Interviewer: The target is a methyltransferase domain-containing protein from Solirubrobacterales: MTESFVTEPGPADLHAWHVLRPLLDWRPYLPFSSGSMRVSGLVHLCNTIVHSEPAEVVECGAGVSTIVLARLLAERGTGRITALEHDARWAEVVGRQIAAESLARVSRVIHAPLDDGWYDDDGVAGLPDAIDLLIVDGPPADSAELALARRPALDRLASRLGPGAVVVLDDIGRAGEQAVLAQWEETTDWSFERMPEEAIAVGRRPR

The starting binder is a nanobody: EVQLVESGGGVVQPGGSLRLSCVASRISGRIKFMAWYRQTPGNQRDWLATILTKDEILYADSVKGRFTVSRDNAKNTVYLQMNSLRPEDTALYYCRDIEGKYWGQGTLVTVSS

In silico complex, binder last:
């Protein structure tokens, strides 16, 4: 029926800003915006990295989250993050900040233009062969026409997602992402835990 | 391969109505998300509506309130009910499985006095 997801900042987001301060204070400015992942969701991703220590993190959609996660990986000394970004200018902005912060050892951005609504083959070919944590926060899906834009992720990246992989879908407060989750659960063996306050869903497969 | 066949086009006066049908001649579990588009000569196809679920349909602003989409899963058919038609609605209308790569022939709608 109708399930109401949080679409505005709440107490969990205020707390999450405080928790994130070690990755923000005394560091270069980050341009958080309405398009950025909710900070409570970002804290969850940070916690997942701390707990499961993924070797290869992939993010669809580059941005502030990419840089925050790169900062965390650099501090921990393990793991790498690779981000796909369709917008050449934005990919350059994020890539320059990675370089300026000396994060290139643990992170990179691949400019991957969209081909028929999904990242092109050359961009996807640049991803690690095995993904331990996949974060689906792109391509843009913020209009009625693009509502299902993130649907291809599990199919197109299936060969890189082993049994222990974790998949996170952002922006699950939107009808399109709810429909995508339902399809994924109907057509695959992935099972998703919805986290309405964080606006993310976390997926795993049974052994 | 899934074939999608659009029908129901024709000539109608401004202010009139038409109901288009889209029938899948061969269905697999891959047909989940159906959408309607239209195209005029020399232009890109315009997105009109997407069926997310039987209860959730997204519409382009240009047709919201005038066009209604529905689906009959038992018949593998999607419908586009077009009301209050205007001359600018004259176009070739297509349905598409969003996951599919192929376009059908479409059905022509002409709105003229």
């Amino acid at each position: 029926m109708t399930e109401s997801f949080v679409t505005e900042p709440g107490p969990a987001d205020l707390h999450a800003w405080h928790v994130l301060r070690p990755l923000l204070d005394w560091r270069p400015y980050l341009p958080f915006s309405s398009g950025s992942m909710r900070v409570s969701g970002l804290v969850h991703l940070c916690n997942t990295i701390v707990h499961s220590e993924p070797a290869e993190v992939v993010e669809c959609g580059a941005g502030v989250s990419t840089i925050v996660l790169a900062r965390l990986l650099a501090e921990r000394g393990t793991g790498r993050i690779t981000a796909l970004e369709h917008d050449a200018r934005w990919a350059e902005v994020v890539g320059r900040q990675i370089a300026a912060e000396s994060l290139a050892r643990v992170s990179r951005v691949i400019h991957a233009p969209l081909d028929d609504g999904w990242y092109d083959d050359d961009g996807v070919a640049g991803l690690p062969d095995a993904i331990d944590l996949l974060i689906v926060d792109g391509p843009p899906a913020d209009s009625a026409e693009l509502a299902l834009a993130r649907r291809p992720a599990l199919d197109r990246l299936a060969s890189r997602l082993g049994p222990g992989a974790v998949v996170v879908l952002d922006d699950i407060g939107r009808a399109g992402e709810q429909a995508v989750l339902a399809q994924w659960e109907e057509t695959t063996d992935w099972s998703f835990e919805r986290m309405p306050e964080e606006a993310i869903a976390v997926g795993r497969r049974p052994r | 391969e899934v074939q999608l066949v659009e029908s129901g086009g024709g000539v109608v006066q401004p202010g009139g109505s038409l109901r288009l049908s889209c029938v899948a001649s061969r269905i697999s579990g891959r047909i989940k998300f159906m959408a309607w588009y239209r195209q005029t000569p020399g232009n890109q196809r315009d997105w009109l509506a997407t069926i997310l679920t039987k209860d959730e349909i997204l519409y382009a602003d240009s047709v919201k309130g005038r066009f209604t989409v529905s689906r009959d899963n038992a018949k593998n058919t999607v419908y586009l009910q077009m009301n209050s038609l205007r001359p600018e609605d004259t176009a070739l209308y297509y349905c598409r499985d969003i996951e599919g790569k192929y376009w059908g022939q479409g059905t022509l709608v002409t709105v003229s006095s």

How does it sit?

Designer: Against a largely helical patch. Numbering each chain sequentially, binder Phe33 and Leu52 rest on target Leu148 and Ala179, and binder Trp47 and Leu58 meet target Ala144. Binder Lys32, Arg96 and Glu99 form salt bridges with target Glu186, Asp116 and Arg151, respectively. All structures and outcomes here are computed, not measured.

Interviewer: Would the nanobody bind better or worse after R96N?

Designer: Far worse, the prediction says. Arg96 in CDR3 pairs with target Asp116, and the mutant has no reliable pose. Short, neutral asparagine presumably cannot replace that salt bridge, so arginine stays.

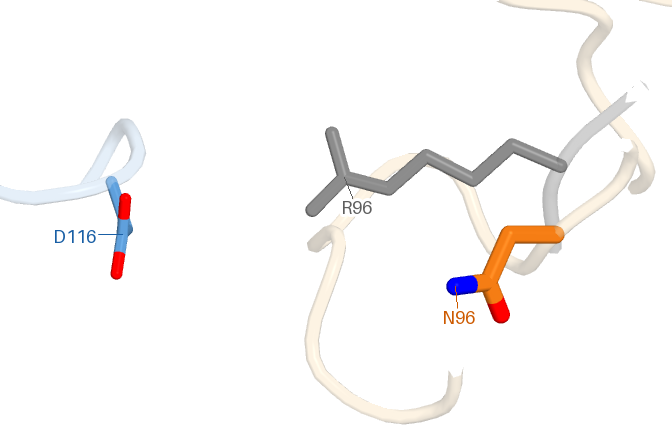
R96N beside target Asp116, with the old side chain gray, the new one orange and the target blue. Here and below, any dashes link polar atoms that lie close in one sampled model; the text counts only contacts that most of the models share.

Interviewer: Is binding worse or better with E99D?

Designer: Better, as modelled. This CDR3 residue stops packing against target Arg151 but keeps the salt bridge to it and the hydrogen bond to target Gln183. Shorter aspartate may hold both with less flexibility to lose. This mutant becomes the baseline.

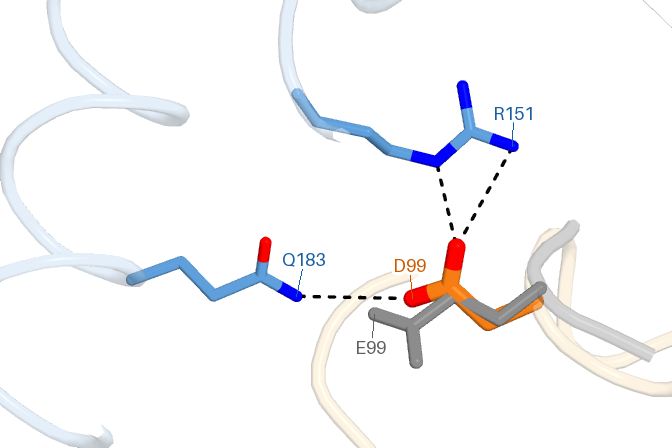
E99D with target Arg151 and Gln183.

Interviewer: Will K101R let the binder engage more strongly?

Designer: No, predicted strength is about the same. Neither positive side chain makes lasting target contact from this CDR3 position, and the baseline keeps lysine.

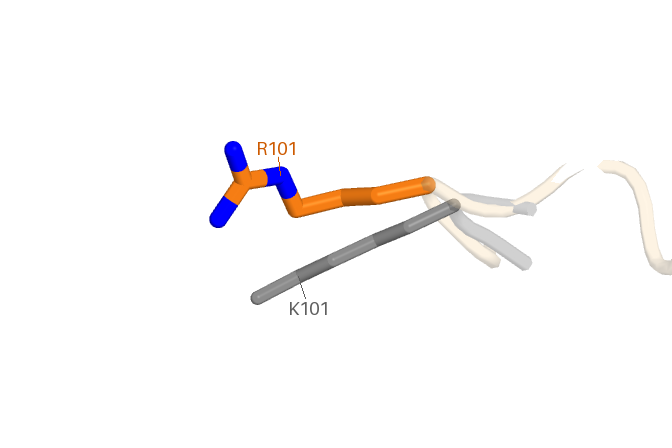
K101R, with no target residue close enough to draw.

Interviewer: What happens to binding in the D99N mutant?

Designer: It is predicted to go down. Asparagine hydrogen-bonds to target Arg151 and Gln183 and lies against that arginine, but the salt bridge is gone. Binder Lys101 also comes near the like-charged target Arg156. Since the shape hardly changes, aspartate's charge seems to matter, and it stays.

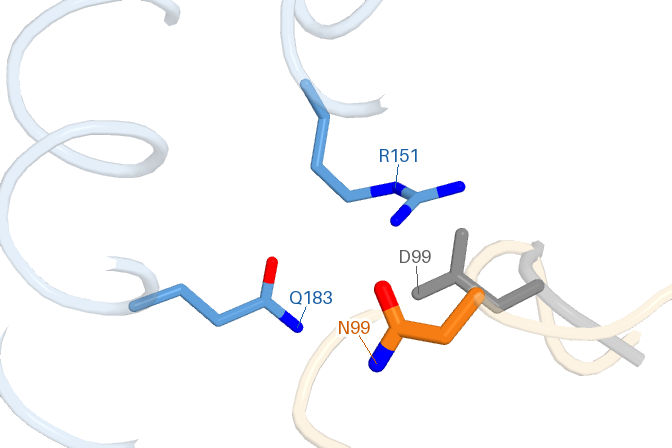
D99N with target Arg151 and Gln183.

Interviewer: Do G29Y, L58I and Y59L together compromise recognition?

Designer: Yes, severely, in the prediction. In the baseline, CDR1 Gly29 grazes target Glu186, while in CDR2 Leu58 rests on target Ala144 and Tyr59 brushes it. The mutant cannot be placed with confidence, and no single mutation can be blamed.

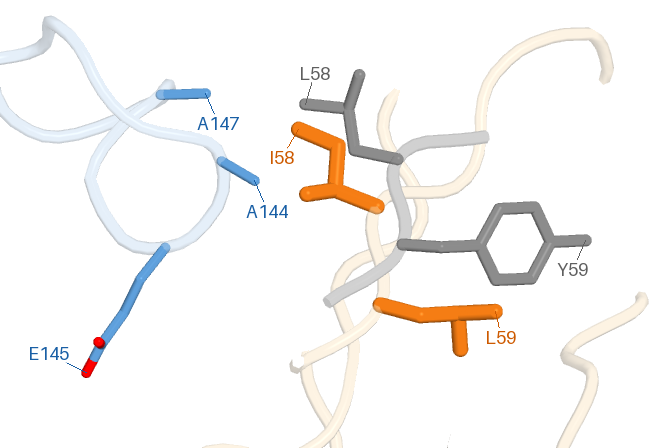
L58I and Y59L with target Ala144, Glu145 and Ala147.

Interviewer: Might E56G be expected to bind more poorly?

Designer: No, similar binding is expected. Glu56 in CDR2 only skims target Ala175, so losing that touch probably costs little. The baseline stands.

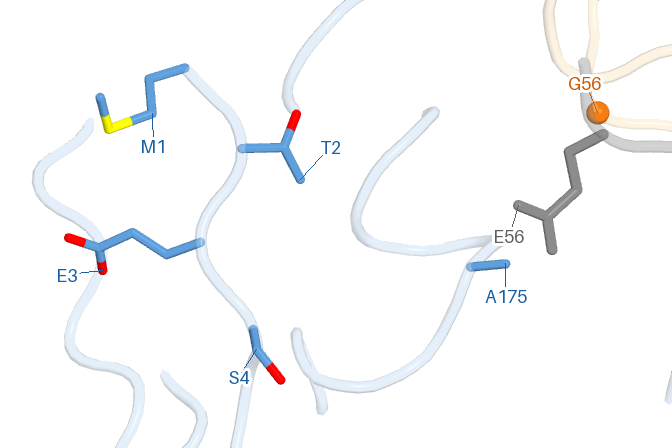
E56G with target Ala175 and the target's first four residues.

Interviewer: Would binding be better or worse after Y59N?

Designer: Worse, apparently, going by the model. Both side chains only brush target Ala144, so the contacts don't explain it. Tyrosine stays.

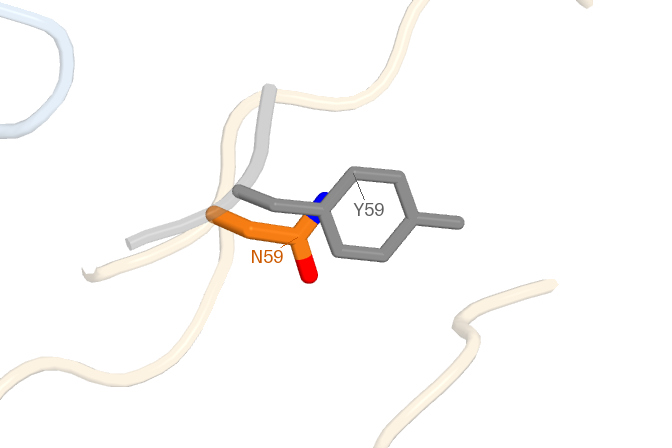
Y59N, with no target residue near enough to show.

Interviewer: Is binding worse or better with F33L, D55G and I98F?

Designer: Far worse, as computed, with no dependable pose. Phe33 in CDR1 normally nestles against target Leu148, Arg151, Ala179 and Gln183, and Ile98 in CDR3 shares the first two. Binder Asp55 has no stable contact. Reshaping both packing residues may spoil their joint fit, though the effects aren't separated.

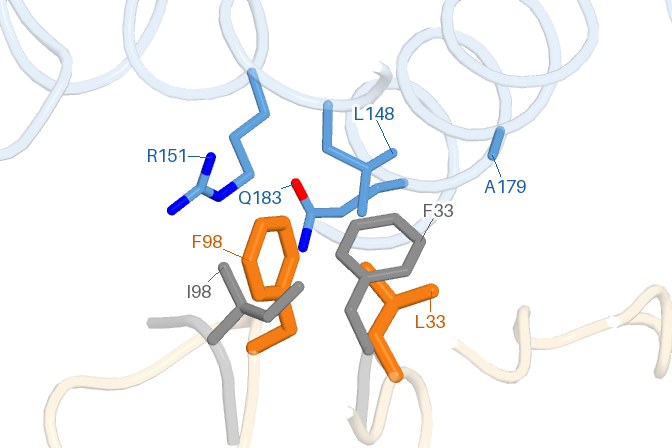
F33L and I98F laid onto the baseline pose, with target Leu148, Arg151, Ala179 and Gln183.

Interviewer: Will F33G, D55P and E56Y make it engage more strongly?

Designer: No, less strongly, by prediction. Binder Gly33 loses the ring's contacts, Pro55 stays uninvolved, and Tyr56 now leans on target Ala179 and Ala182. The pose shifts: binder Lys32 gains a backbone hydrogen bond to target Gln183, but binder Leu52 and Leu58 leave target Ala175 and Ala144. The gains seem not to cover the losses, so the baseline stays.

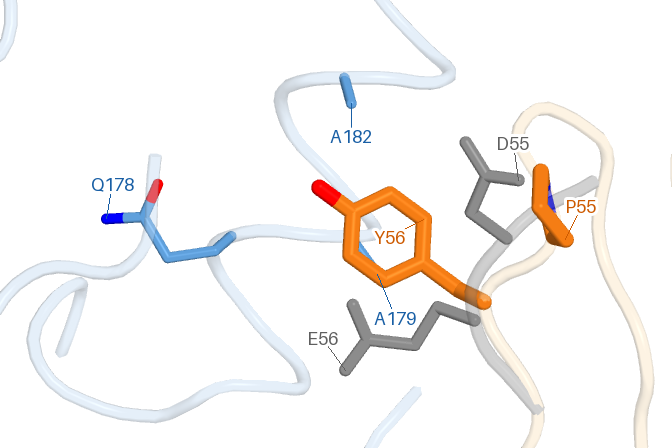
E56Y and D55P with target Gln178, Ala179 and Ala182, the old binder laid onto the new pose.

Interviewer: What happens to binding with L52G, I98W and D99Y?

Designer: Predicted binding falls sharply, and no convincing pose emerges. Glycine removes the CDR2 side chain covering target Leu148, Ala175 and Ala179. Two bulky aromatics replace the residues that pack and pair with target Arg151. Lost packing, lost charge and crowding could all contribute.

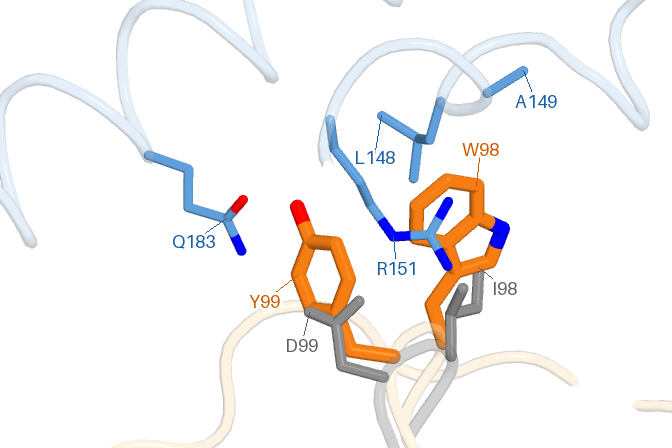
I98W and D99Y laid onto the baseline pose, with target Leu148, Ala149, Arg151 and Gln183.

Interviewer: Do I98V, D99E and G100N compromise recognition?

Designer: No, modelled recognition is about unchanged. Binder Val98 trades isoleucine's packing for a backbone hydrogen bond to target Arg151. Binder Glu99 lies against that arginine without the salt bridge, keeping its hydrogen bond to target Gln183. Binder position 100 remains uninvolved, while binder Arg30 gains a salt bridge to target Glu186. These may cancel out, and none of the mutations is kept.

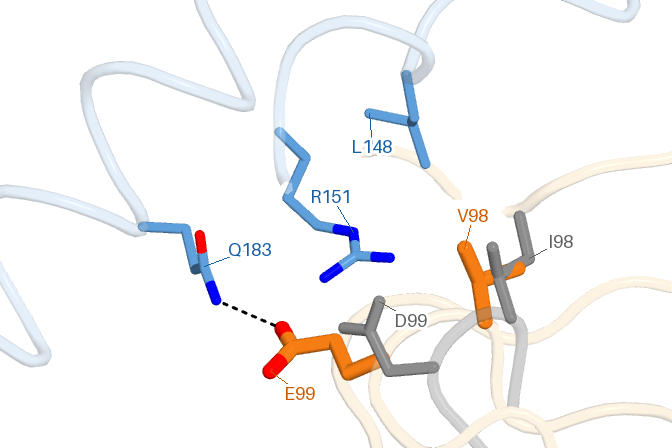
D99E and I98V with target Leu148, Arg151 and Gln183.

Interviewer: Might the mutant with F33L, L58Q and I98F bind more poorly?

Designer: Yes, much poorer binding is expected, with no trustworthy pose. Binder positions 33 and 98 again change over target Leu148 and Arg151, and polar glutamine replaces the leucine on target Ala144. The recurring F33L and I98F pair is suspect, but unproven.

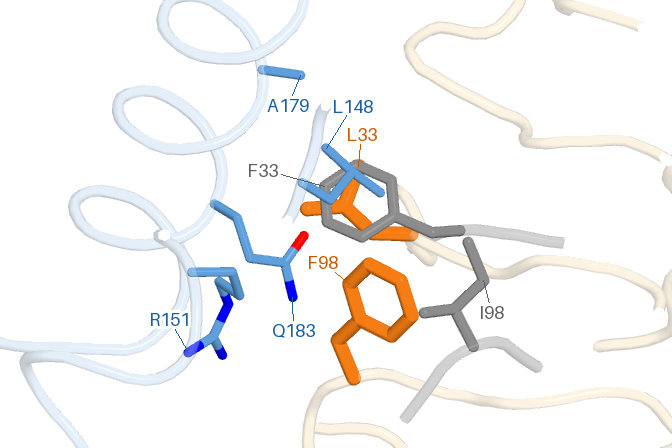
F33L and I98F with target Leu148, Arg151, Ala179 and Gln183.

Interviewer: Would it bind better or worse after F33A alone?

Designer: Far worse in the model, which cannot settle on a pose. This isolates binder Phe33. A methyl group presumably cannot span target Leu148, Ala179 and the side chains of target Arg151 and Gln183 as the ring does.

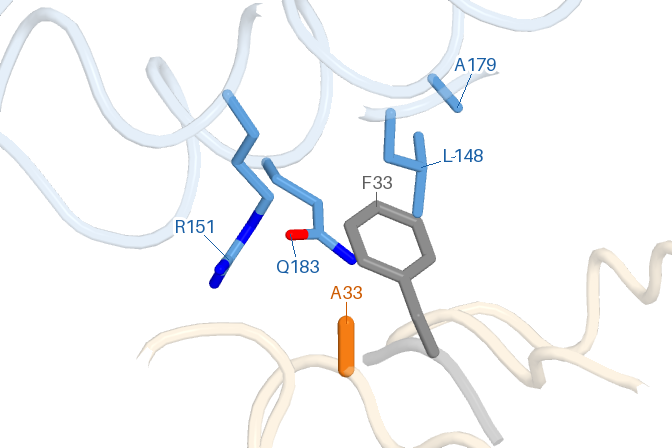
F33A with target Leu148, Arg151, Ala179 and Gln183.

Interviewer: Is binding worse or better with D55S?

Designer: Neither, by prediction. At this CDR2 position, neither aspartate nor serine touches the target consistently. The baseline is unchanged.

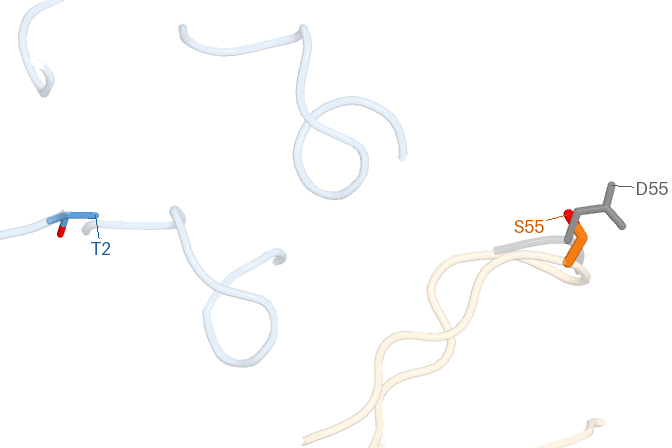
D55S with target Thr2.

Interviewer: Will L52S let it engage more strongly?

Designer: No, far less strongly, as computed, and its placement becomes uncertain. Leucine covers a nonpolar surface of target Leu148, Ala175 and Ala179, for which serine is probably too small and polar. Leucine stays.

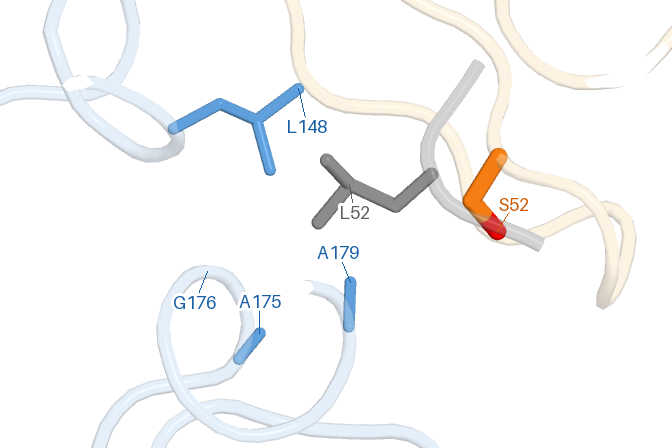
L52S laid onto the baseline pose, with target Leu148, Ala175, Gly176 and Ala179.

Interviewer: What happens to binding with S28T, K32Y and I98V?

Designer: It is predicted to go up. In CDR1, Tyr32 still rests on target Gln183 and replaces lysine's salt bridge to target Glu186 with packing and a hydrogen bond. Binder Arg30 now pairs with that glutamate, while binder position 28 remains without lasting contact. Binder Val98 leaves target Leu148 but stays against target Arg151, adding a backbone hydrogen bond to it. Fuller engagement of the glutamate may help, but no mutation is isolated. All three join the baseline.

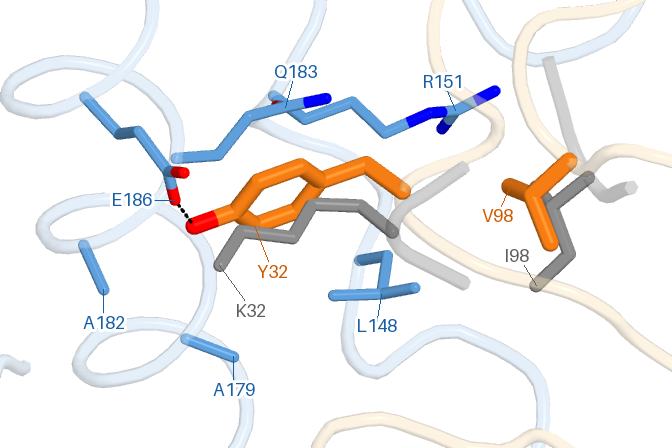
K32Y and I98V with target residues including Leu148, Arg151, Gln183 and Glu186.

Interviewer: Do F33L, T50I and L58Y compromise recognition?

Designer: Yes, predicted recognition suffers badly, leaving no credible pose. The binder loses its Phe33 ring, and bulkier residues replace its Thr50, which grazes target Leu148, and its Leu58, which sits on target Ala144. Every mutant containing F33L fares far worse, though that mutation never appears alone.

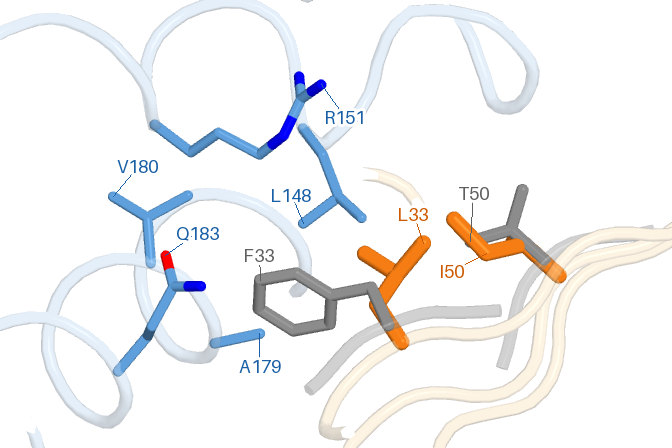
F33L and T50I laid onto the baseline pose, with target Leu148, Arg151, Ala179, Val180 and Gln183.

Interviewer: Which design comes out best overall?

Designer: The one carrying S28T, K32Y, I98V and E99D. It is predicted to bind far better than the start, with moderate confidence in its interface. Its sequence is: EVQLVESGGGVVQPGGSLRLSCVASRITGRIYFMAWYRQTPGNQRDWLATILTKDEILYADSVKGRFTVSRDNAKNTVYLQMNSLRPEDTALYYCRDVDGKYWGQGTLVTVSS

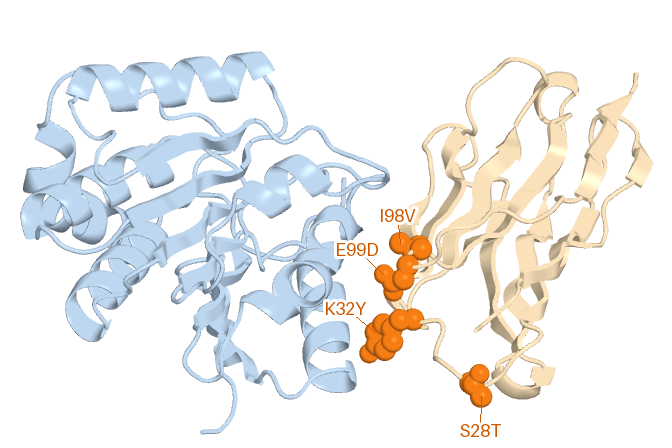
The final complex, with the target pale blue, the binder pale orange and the mutated side chains as orange spheres.

Interviewer: What does this target want from a binder?

Designer: The predictions favor a hydrophobic center, with binder Phe33 and Leu52 covering target Leu148 and Ala179, flanked by binder Trp47 and Leu58 on target Ala144. Around it they favor matched charges: binder Arg96 for target Asp116, and a short acid, binder Asp99, for target Arg151. They also favor, as a combination, compact binder Val98 on that arginine and binder Tyr32 and Arg30 on target Glu186.

They argue against shrinking binder positions 33 or 52, neutralizing 96 or 99, or putting asparagine at 59. Aromatics at 98 look unfavorable too, though only seen alongside other mutations. The single changes at binder positions 55, 56 and 101 make little predicted difference.